Mutational analysis of a minibinder against a SnoaL-like protein

The target was a SnoaL-like domain-containing protein from Actinomycetes, possibly represented here by a single domain. Its binding site comprised a helical segment, a strand-and-loop region and a proline-rich stretch near the C-terminus.

Target sequence: MSEAREIMDQMTAAMASKDLAALAACYAEDAVAVTPDQGELRGRDAIRSYMSQLTEAFPDAVYGSLERNEVGSVAIDEGYFIGTHTGQMHTPSGGIVPPTGRQLRLRSCDVARAEDGLITSHHFYWDQLDFMMQLGLLPEPDPGTL

The starting design was a helical minibinder of 84 residues: MKSFEELIDDLDPDDPEDWSELLEEAQENGLGYRAFEELRKRGIRVTAAQALNAGMAYAEKTGDQEQYRAYVEILREFFPQLRR

Predicted starting complex, target first:
Amino acid sequence: MSEAREIMDQMTAAMASKDLAALAACYAEDAVAVTPDQGELRGRDAIRSYMSQLTEAFPDAVYGSLERNEVGSVAIDEGYFIGTHTGQMHTPSGGIVPPTGRQLRLRSCDVARAEDGLITSHHFYWDQLDFMMQLGLLPEPDPGTL
Amino acid sequence: MKSFEELIDDLDPDDPEDWSELLEEAQENGLGYRAFEELRKRGIRVTAAQALNAGMAYAEKTGDQEQYRAYVEILREFFPQLRR
């Protein structure tokens, strides 16, 4: 089991337990994440803040793993982000979406590189359209419009 | 007249007229956002921005001001980097 695999599994466990301090400790101080919704996040504190917002919006969130792989210093997780939107959700513009009560089962892939036992790079891959459709945030064309 | 299936098969995600025809047929069949689900089932990649722009353009074309404003608000809230 690689160093990257171990720290990625540790990060996932910290997220599942909502232990944000333990989660942040999995990242190097100058780690960089790339996200579909907020772009590049530079530094442990920015990454912690992003993950905190996820746990706030989805307090019951867990990661449903399908595959866990490793190549050298890289760990790759394929699976689902699963939760219920029961908390306040922050938008990229800084707005607030009240809880929708909808369940989310979002197909995702996470690619993390580790050095010296810490994540230095974490790329998040998930589909924003799928996210919006599952939460009911995408307006529908109105049936019967004149 | 193309069926919904034919409109999906012929869709150019960057062509507003293709979207207009697809969304009109979806509306007549009561599909709503499920039109986007049908595209995804076929492996046709549509970004959230493309879907929102398509919905906005269709609402504008049909004079549905309520739907137009809903799409604009979603673009503002979730894609602030794309606003003009």

All complexes were computed models, and every binding outcome was predicted from them rather than measured. Each variant was made from, and compared with, the best design so far, termed the baseline. All mutations were in the binder.

The first variant combined A49K and L52F in helix 4, where Ala49 had no steady target contact and Leu52 rested against target Leu138. Predicted affinity declined from the baseline. The binder could not be placed with confidence, so no new contacts could be assigned, and the effects of added charge and added bulk could not be separated.

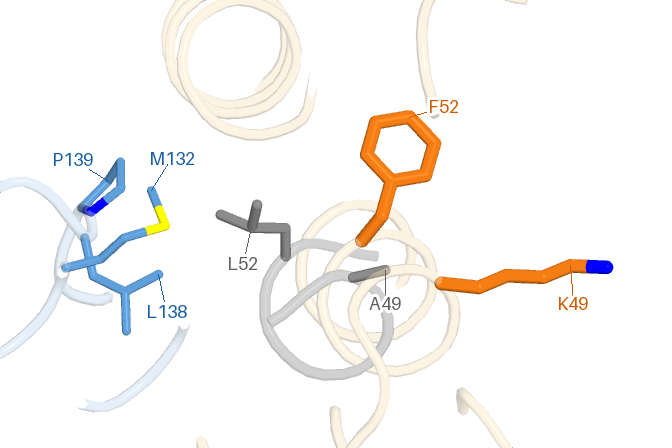
L52F and A49K overlaid on the baseline pose near target Met132, Leu138 and Pro139, with old side chains gray, new ones orange and target residues blue. In every panel, a dashed line is a polar contact in that particular model; some don't hold up in repeat predictions, and the text doesn't count them.

Y71I replaced a helix 5 tyrosine that lay against target Pro139 and hydrogen-bonded to its backbone. Modelled affinity worsened, and no reliable complex emerged. Isoleucine has neither the hydroxyl nor the ring, suggesting that the hydrogen bond, the aromatic packing on proline, or both mattered.

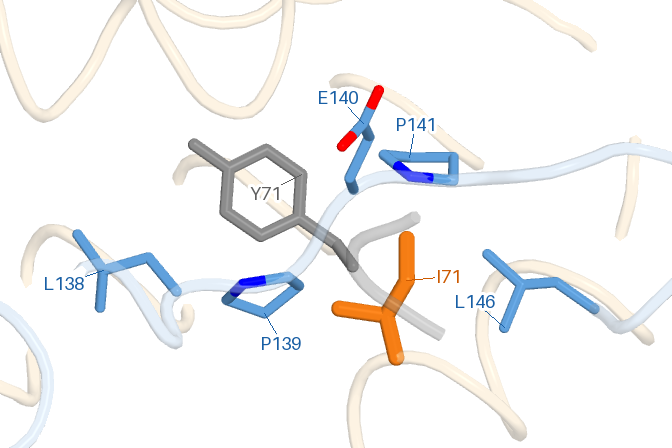
Y71I with target Leu138, Pro139, Glu140 and Pro141.

L23V was paired with F78I. Leu23 in helix 2 made no consistent target contact, whereas Phe78 in helix 5 sat among target Met89, Thr91, Met132 and Leu137. With both in place, the target was predicted to be engaged less well than by the baseline. The binding geometry was uncertain. Isoleucine may have filled this largely nonpolar patch poorly, although an effect of Val23 on the fold could not be excluded.

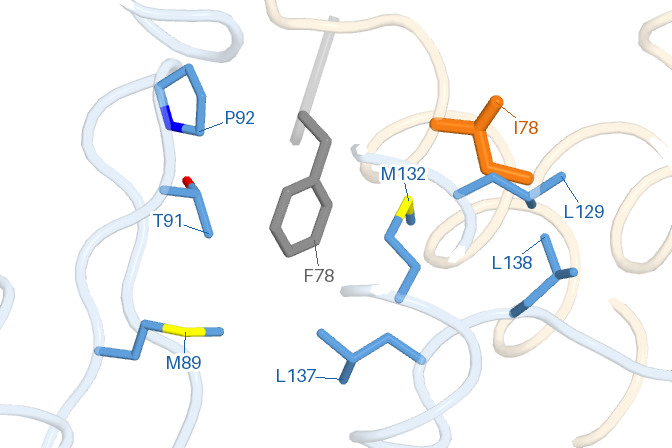
F78I overlaid on the baseline pose, with target Met89, Thr91, Met132 and Leu137.

L23F and Y71V changed the same helix 2 leucine and the tyrosine bonded to target Pro139. Introduced together, they were a setback for predicted binding. No dependable placement was found, as with Y71I, so loss of the tyrosine was a plausible, though not isolated, cause.

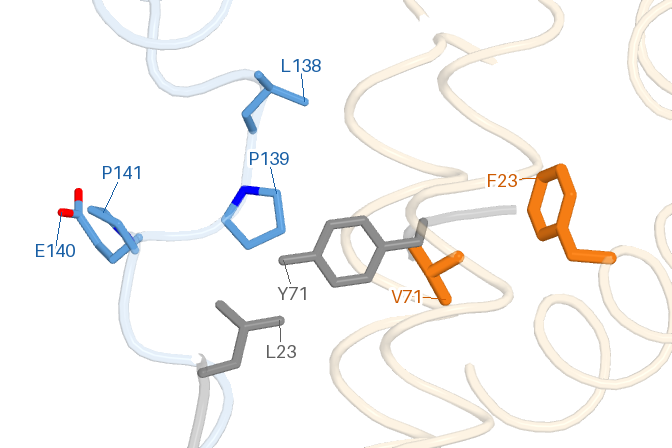
Y71V and L23F with target Leu138, Pro139, Glu140 and Pro141.

V46L and F78W enlarged a loop valine touching target Leu129 and the phenylalanine contacting the patch around target Met132. Computed affinity fell below the baseline, and the contacts were unresolved. Either larger side chain might have crowded an already close fit.

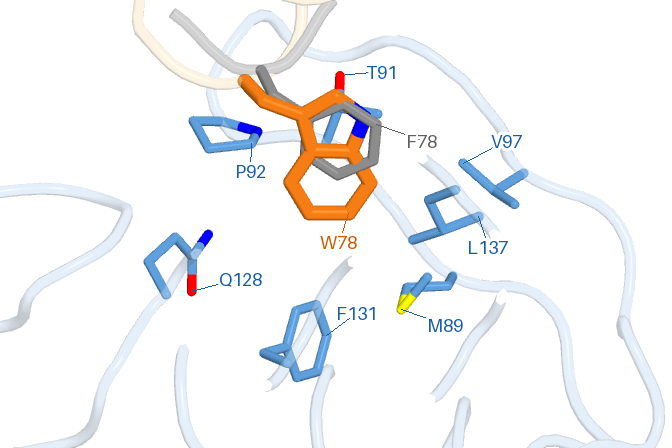
F78W with target Met89, Thr91, Pro92, Phe131 and Leu137.

R40L was combined with A48S. Arg40 in helix 3 formed a salt bridge with target Asp127 and touched Leu129, while Ala48 in helix 4 met target Gln128 and Leu129. Predicted affinity worsened, with no well-defined complex. Losing the ion pair or placing a hydroxyl beside a leucine could each have contributed.

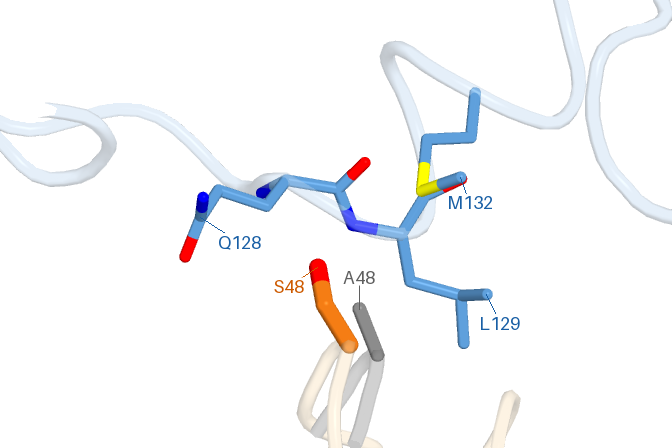
A48S overlaid on the baseline pose, with target Gln128, Leu129 and Met132.

Q27N and Y33Q altered a helix 2 glutamine that grazed target Thr145 and a helix 3 tyrosine lying against target Glu140. In the model, this variant engaged the target worse than the baseline did. Its position was uncertain, but glutamine may have been a poor substitute for the packing surface of the ring.

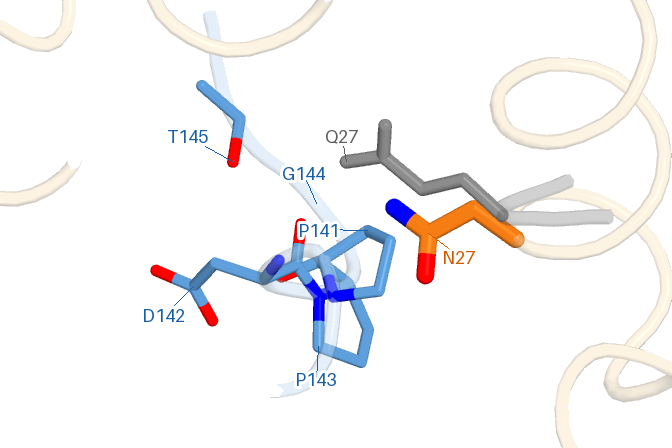
Q27N overlaid on the baseline pose, with target Pro141 through Thr145.

Q27N was next paired with Q67W, in helix 5, where Gln67 lightly brushed target Pro139, Glu140 and Pro141. The pair was detrimental to predicted binding and gave no trustworthy arrangement. The bulky indole may have been difficult to accommodate beside the target loop.

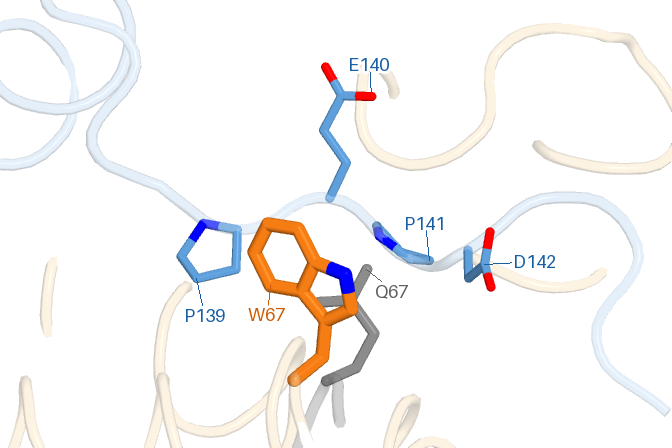
Q67W overlaid on the baseline pose, with target Pro139 through Asp142.

Another variant joined Q27N to D64N, which neutralized a loop aspartate lacking steady target contact. Predicted affinity showed essentially no departure from the baseline, and the mutations were not retained. Binder Asn27 now touched target Pro143, and binder Tyr58 reached target Pro141, without evident benefit. This tolerance suggested that Y33Q and Q67W had been the likelier liabilities in the preceding variants.

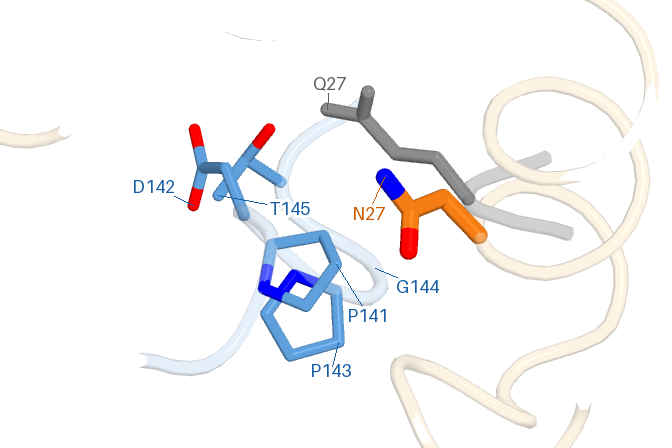
Q27N with target Pro141 through Thr145.

T47V accompanied E77S. Thr47, in a loop, only skimmed target Leu129. Glu77 in helix 5 lay against target Thr91 and hydrogen-bonded to Thr91 and Ser93 through both its side chain and its backbone. Computed affinity worsened, and the interface could not be defined. Serine offers less packing surface and favors helices less than glutamate, which may have mattered, although Val47 could also have been responsible.

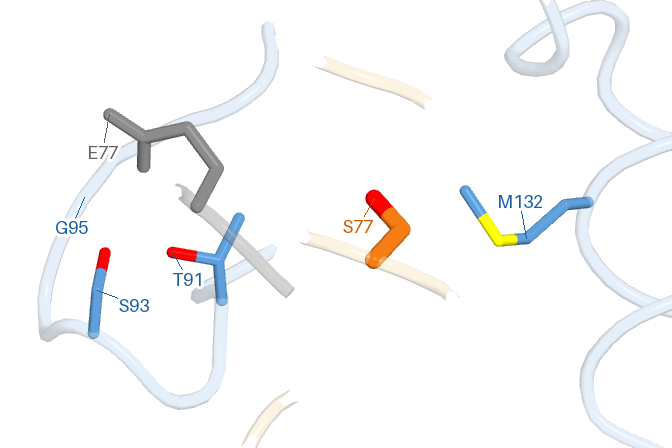
E77S overlaid on the baseline pose, with target Thr91, Ser93, Gly95 and Met132.

F36L and L52G replaced Phe36 in helix 3, in marginal contact with target Leu129, Met133 and Leu138, and the leucine resting on target Leu138. With these mutations, the target was expected to be held less well than by the baseline. No convincing binding mode appeared. Both removed nonpolar surface, and glycine may additionally have loosened helix 4.

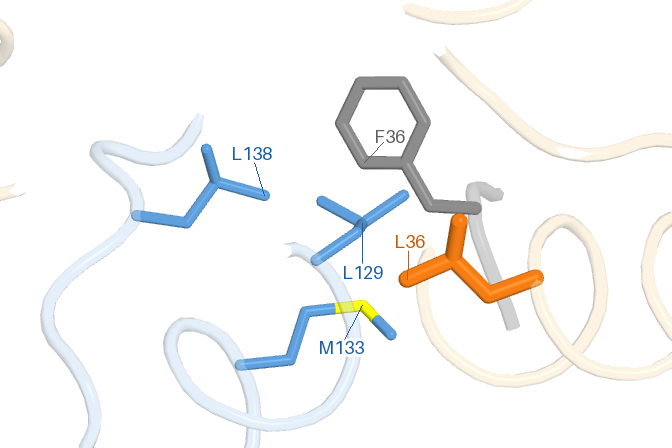
F36L overlaid on the baseline pose, with target Leu129, Met133 and Leu138.

A48T and A70I substituted the alanine facing target Gln128 and Leu129 and a helix 5 alanine touching target Pro139. Together they set back modelled binding and left the orientation of the binder in doubt. Both new residues were beta-branched, a shape that may have suited these helical positions poorly.

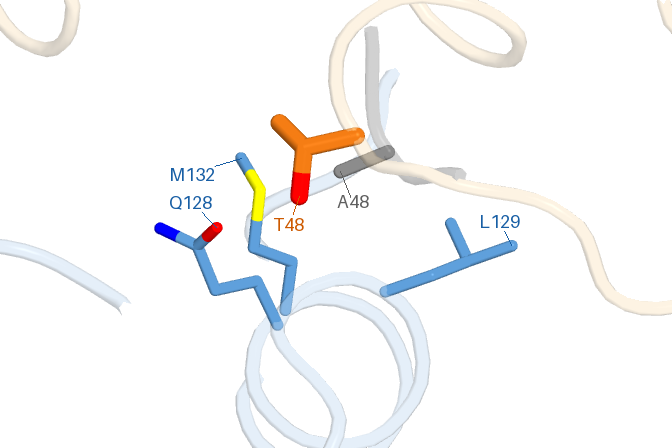
A48T overlaid on the baseline pose, with target Gln128, Leu129 and Met132.

I74R changed a helix 5 isoleucine that contacted target Pro139. Predicted affinity improved over the baseline, until then still the starting design, and the mutation was carried forward. Arg74 kept the Pro139 contact, reached target Met132 and Leu137, and hydrogen-bonded to the Leu137 backbone. Its long aliphatic stem probably preserved packing while delivering a donor to an available carbonyl. The gain came despite the loss of the side-chain hydrogen bonds from binder Glu77 to target Thr91 and Ser93.

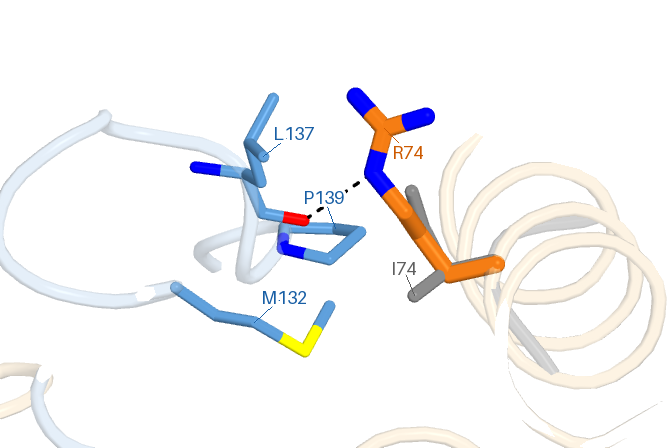
I74R with target Met132, Leu137 and Pro139.

Y33L and E77L were made on this baseline, in which Tyr33 touched target Pro139 and Glu140, and Glu77 retained its packing on target Thr91 and its backbone bonds to Thr91 and Ser93. With both in place, the target was predicted to be engaged better, and the variant became the baseline. Leu33 contacted target Leu138, Glu140 and Pro141, Leu77 preserved the interactions of the glutamate, and binder Gln67 gained a hydrogen bond to the target Pro139 backbone. Leucine may have fitted the loop better at position 33, while the backbone bonds at position 77 needed no carboxylate. Neither mutation could be credited alone.

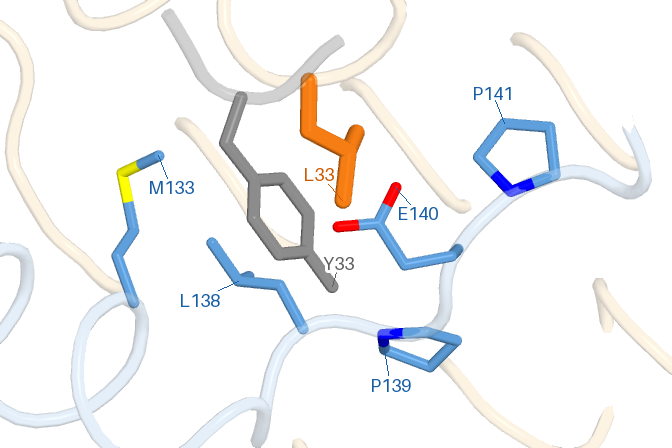
Y33L with target Met133 and Leu138 through Pro141.

A48L and G55L both lay in helix 4, where Ala48 met target Gln128 and Leu129 and Gly55 had no persistent contact. Introduced into this binder, they improved predicted binding and were both kept. Leu48 added target Met132 to its contacts, and Leu55 reached target Leu138 and Pro141. Binder Gln27 gained hydrogen bonds to the backbone of target Pro141 and Asp142, and the binder Leu33 backbone bonded to target Glu140. In exchange, binder Leu52 lost a contact with target Met132, and target Pro139 lost its bond from Gln67 and its packing with Ala70. Greater nonpolar coverage, perhaps with a steadier helix once glycine was replaced, probably outweighed these losses, although the individual contributions were unknown.

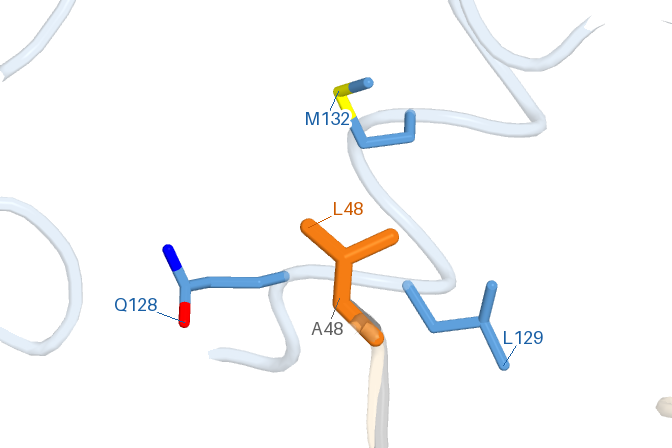
A48L with target Gln128, Leu129 and Met132.

L33F replaced the leucine that lay against target Leu138, Glu140 and Pro141 and bonded to Glu140 through its backbone. Predicted affinity worsened sharply. Phe33 touched the same residues plus target Met133 and Pro139, but the backbone bond was absent. Binder Gln27 lost its hydrogen bond and packing with target Pro141 and came to rest against Asp142, while binder Gln67 lost its packing there. The rigid ring may have shifted the target loop, gaining local contact at the expense of neighboring interactions.

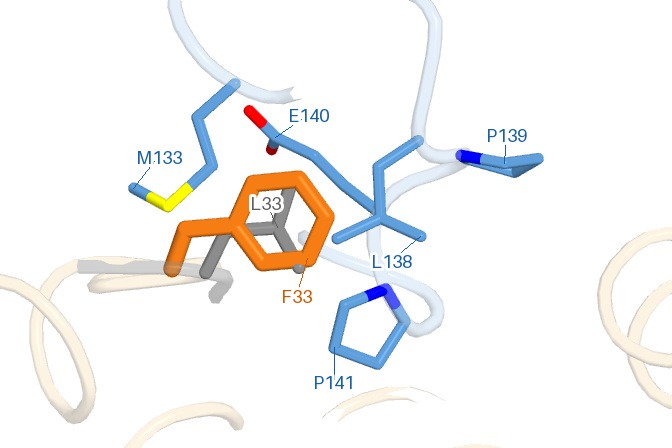
L33F with target Met133 and Leu138 through Pro141.

The best design overall therefore carried Y33L, A48L, G55L, I74R and E77L. It was predicted to bind far better than the starting design, and its interface was modelled with confidence.

Final sequence: MKSFEELIDDLDPDDPEDWSELLEEAQENGLGLRAFEELRKRGIRVTLAQALNALMAYAEKTGDQEQYRAYVERLRLFFPQLRR

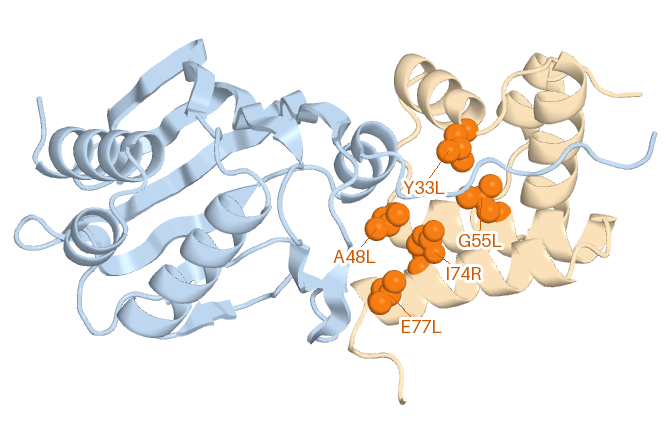
The final complex, with the target pale blue, the binder pale orange and side chains differing from the start shown as orange spheres.

Taken together, the predictions favored a largely nonpolar binder surface over target Leu129, Met132, Leu138 and Pro141, supplied by leucines at positions 33, 48, 52 and 55 and supported by Phe36, Val46 and Ala51. They also favored side chains able to donate hydrogen bonds to the backbone of the proline-rich loop, with binder Tyr71 reaching target Pro139, Arg74 reaching Leu137, and Gln27, which appeared more replaceable in the starting design, reaching Pro141 and Asp142. Around target Thr91 to Ser93, the preferred arrangement combined backbone bonds from binder Leu77 with packing by Phe78 and Pro80. Binder Glu37 and Asp64 remained near the like charges of target Asp130 and Asp142, respectively, but no benefit from neutralizing them was established.

The predictions argued most directly against phenylalanine in place of Leu33 and against an aliphatic replacement for Tyr71. Less certainly, because the mutations came in pairs, they disfavored isoleucine or tryptophan at position 78, glycine or phenylalanine at 52, glutamine at 33, tryptophan at 67, and small hydroxyl-bearing residues at 48 and 77.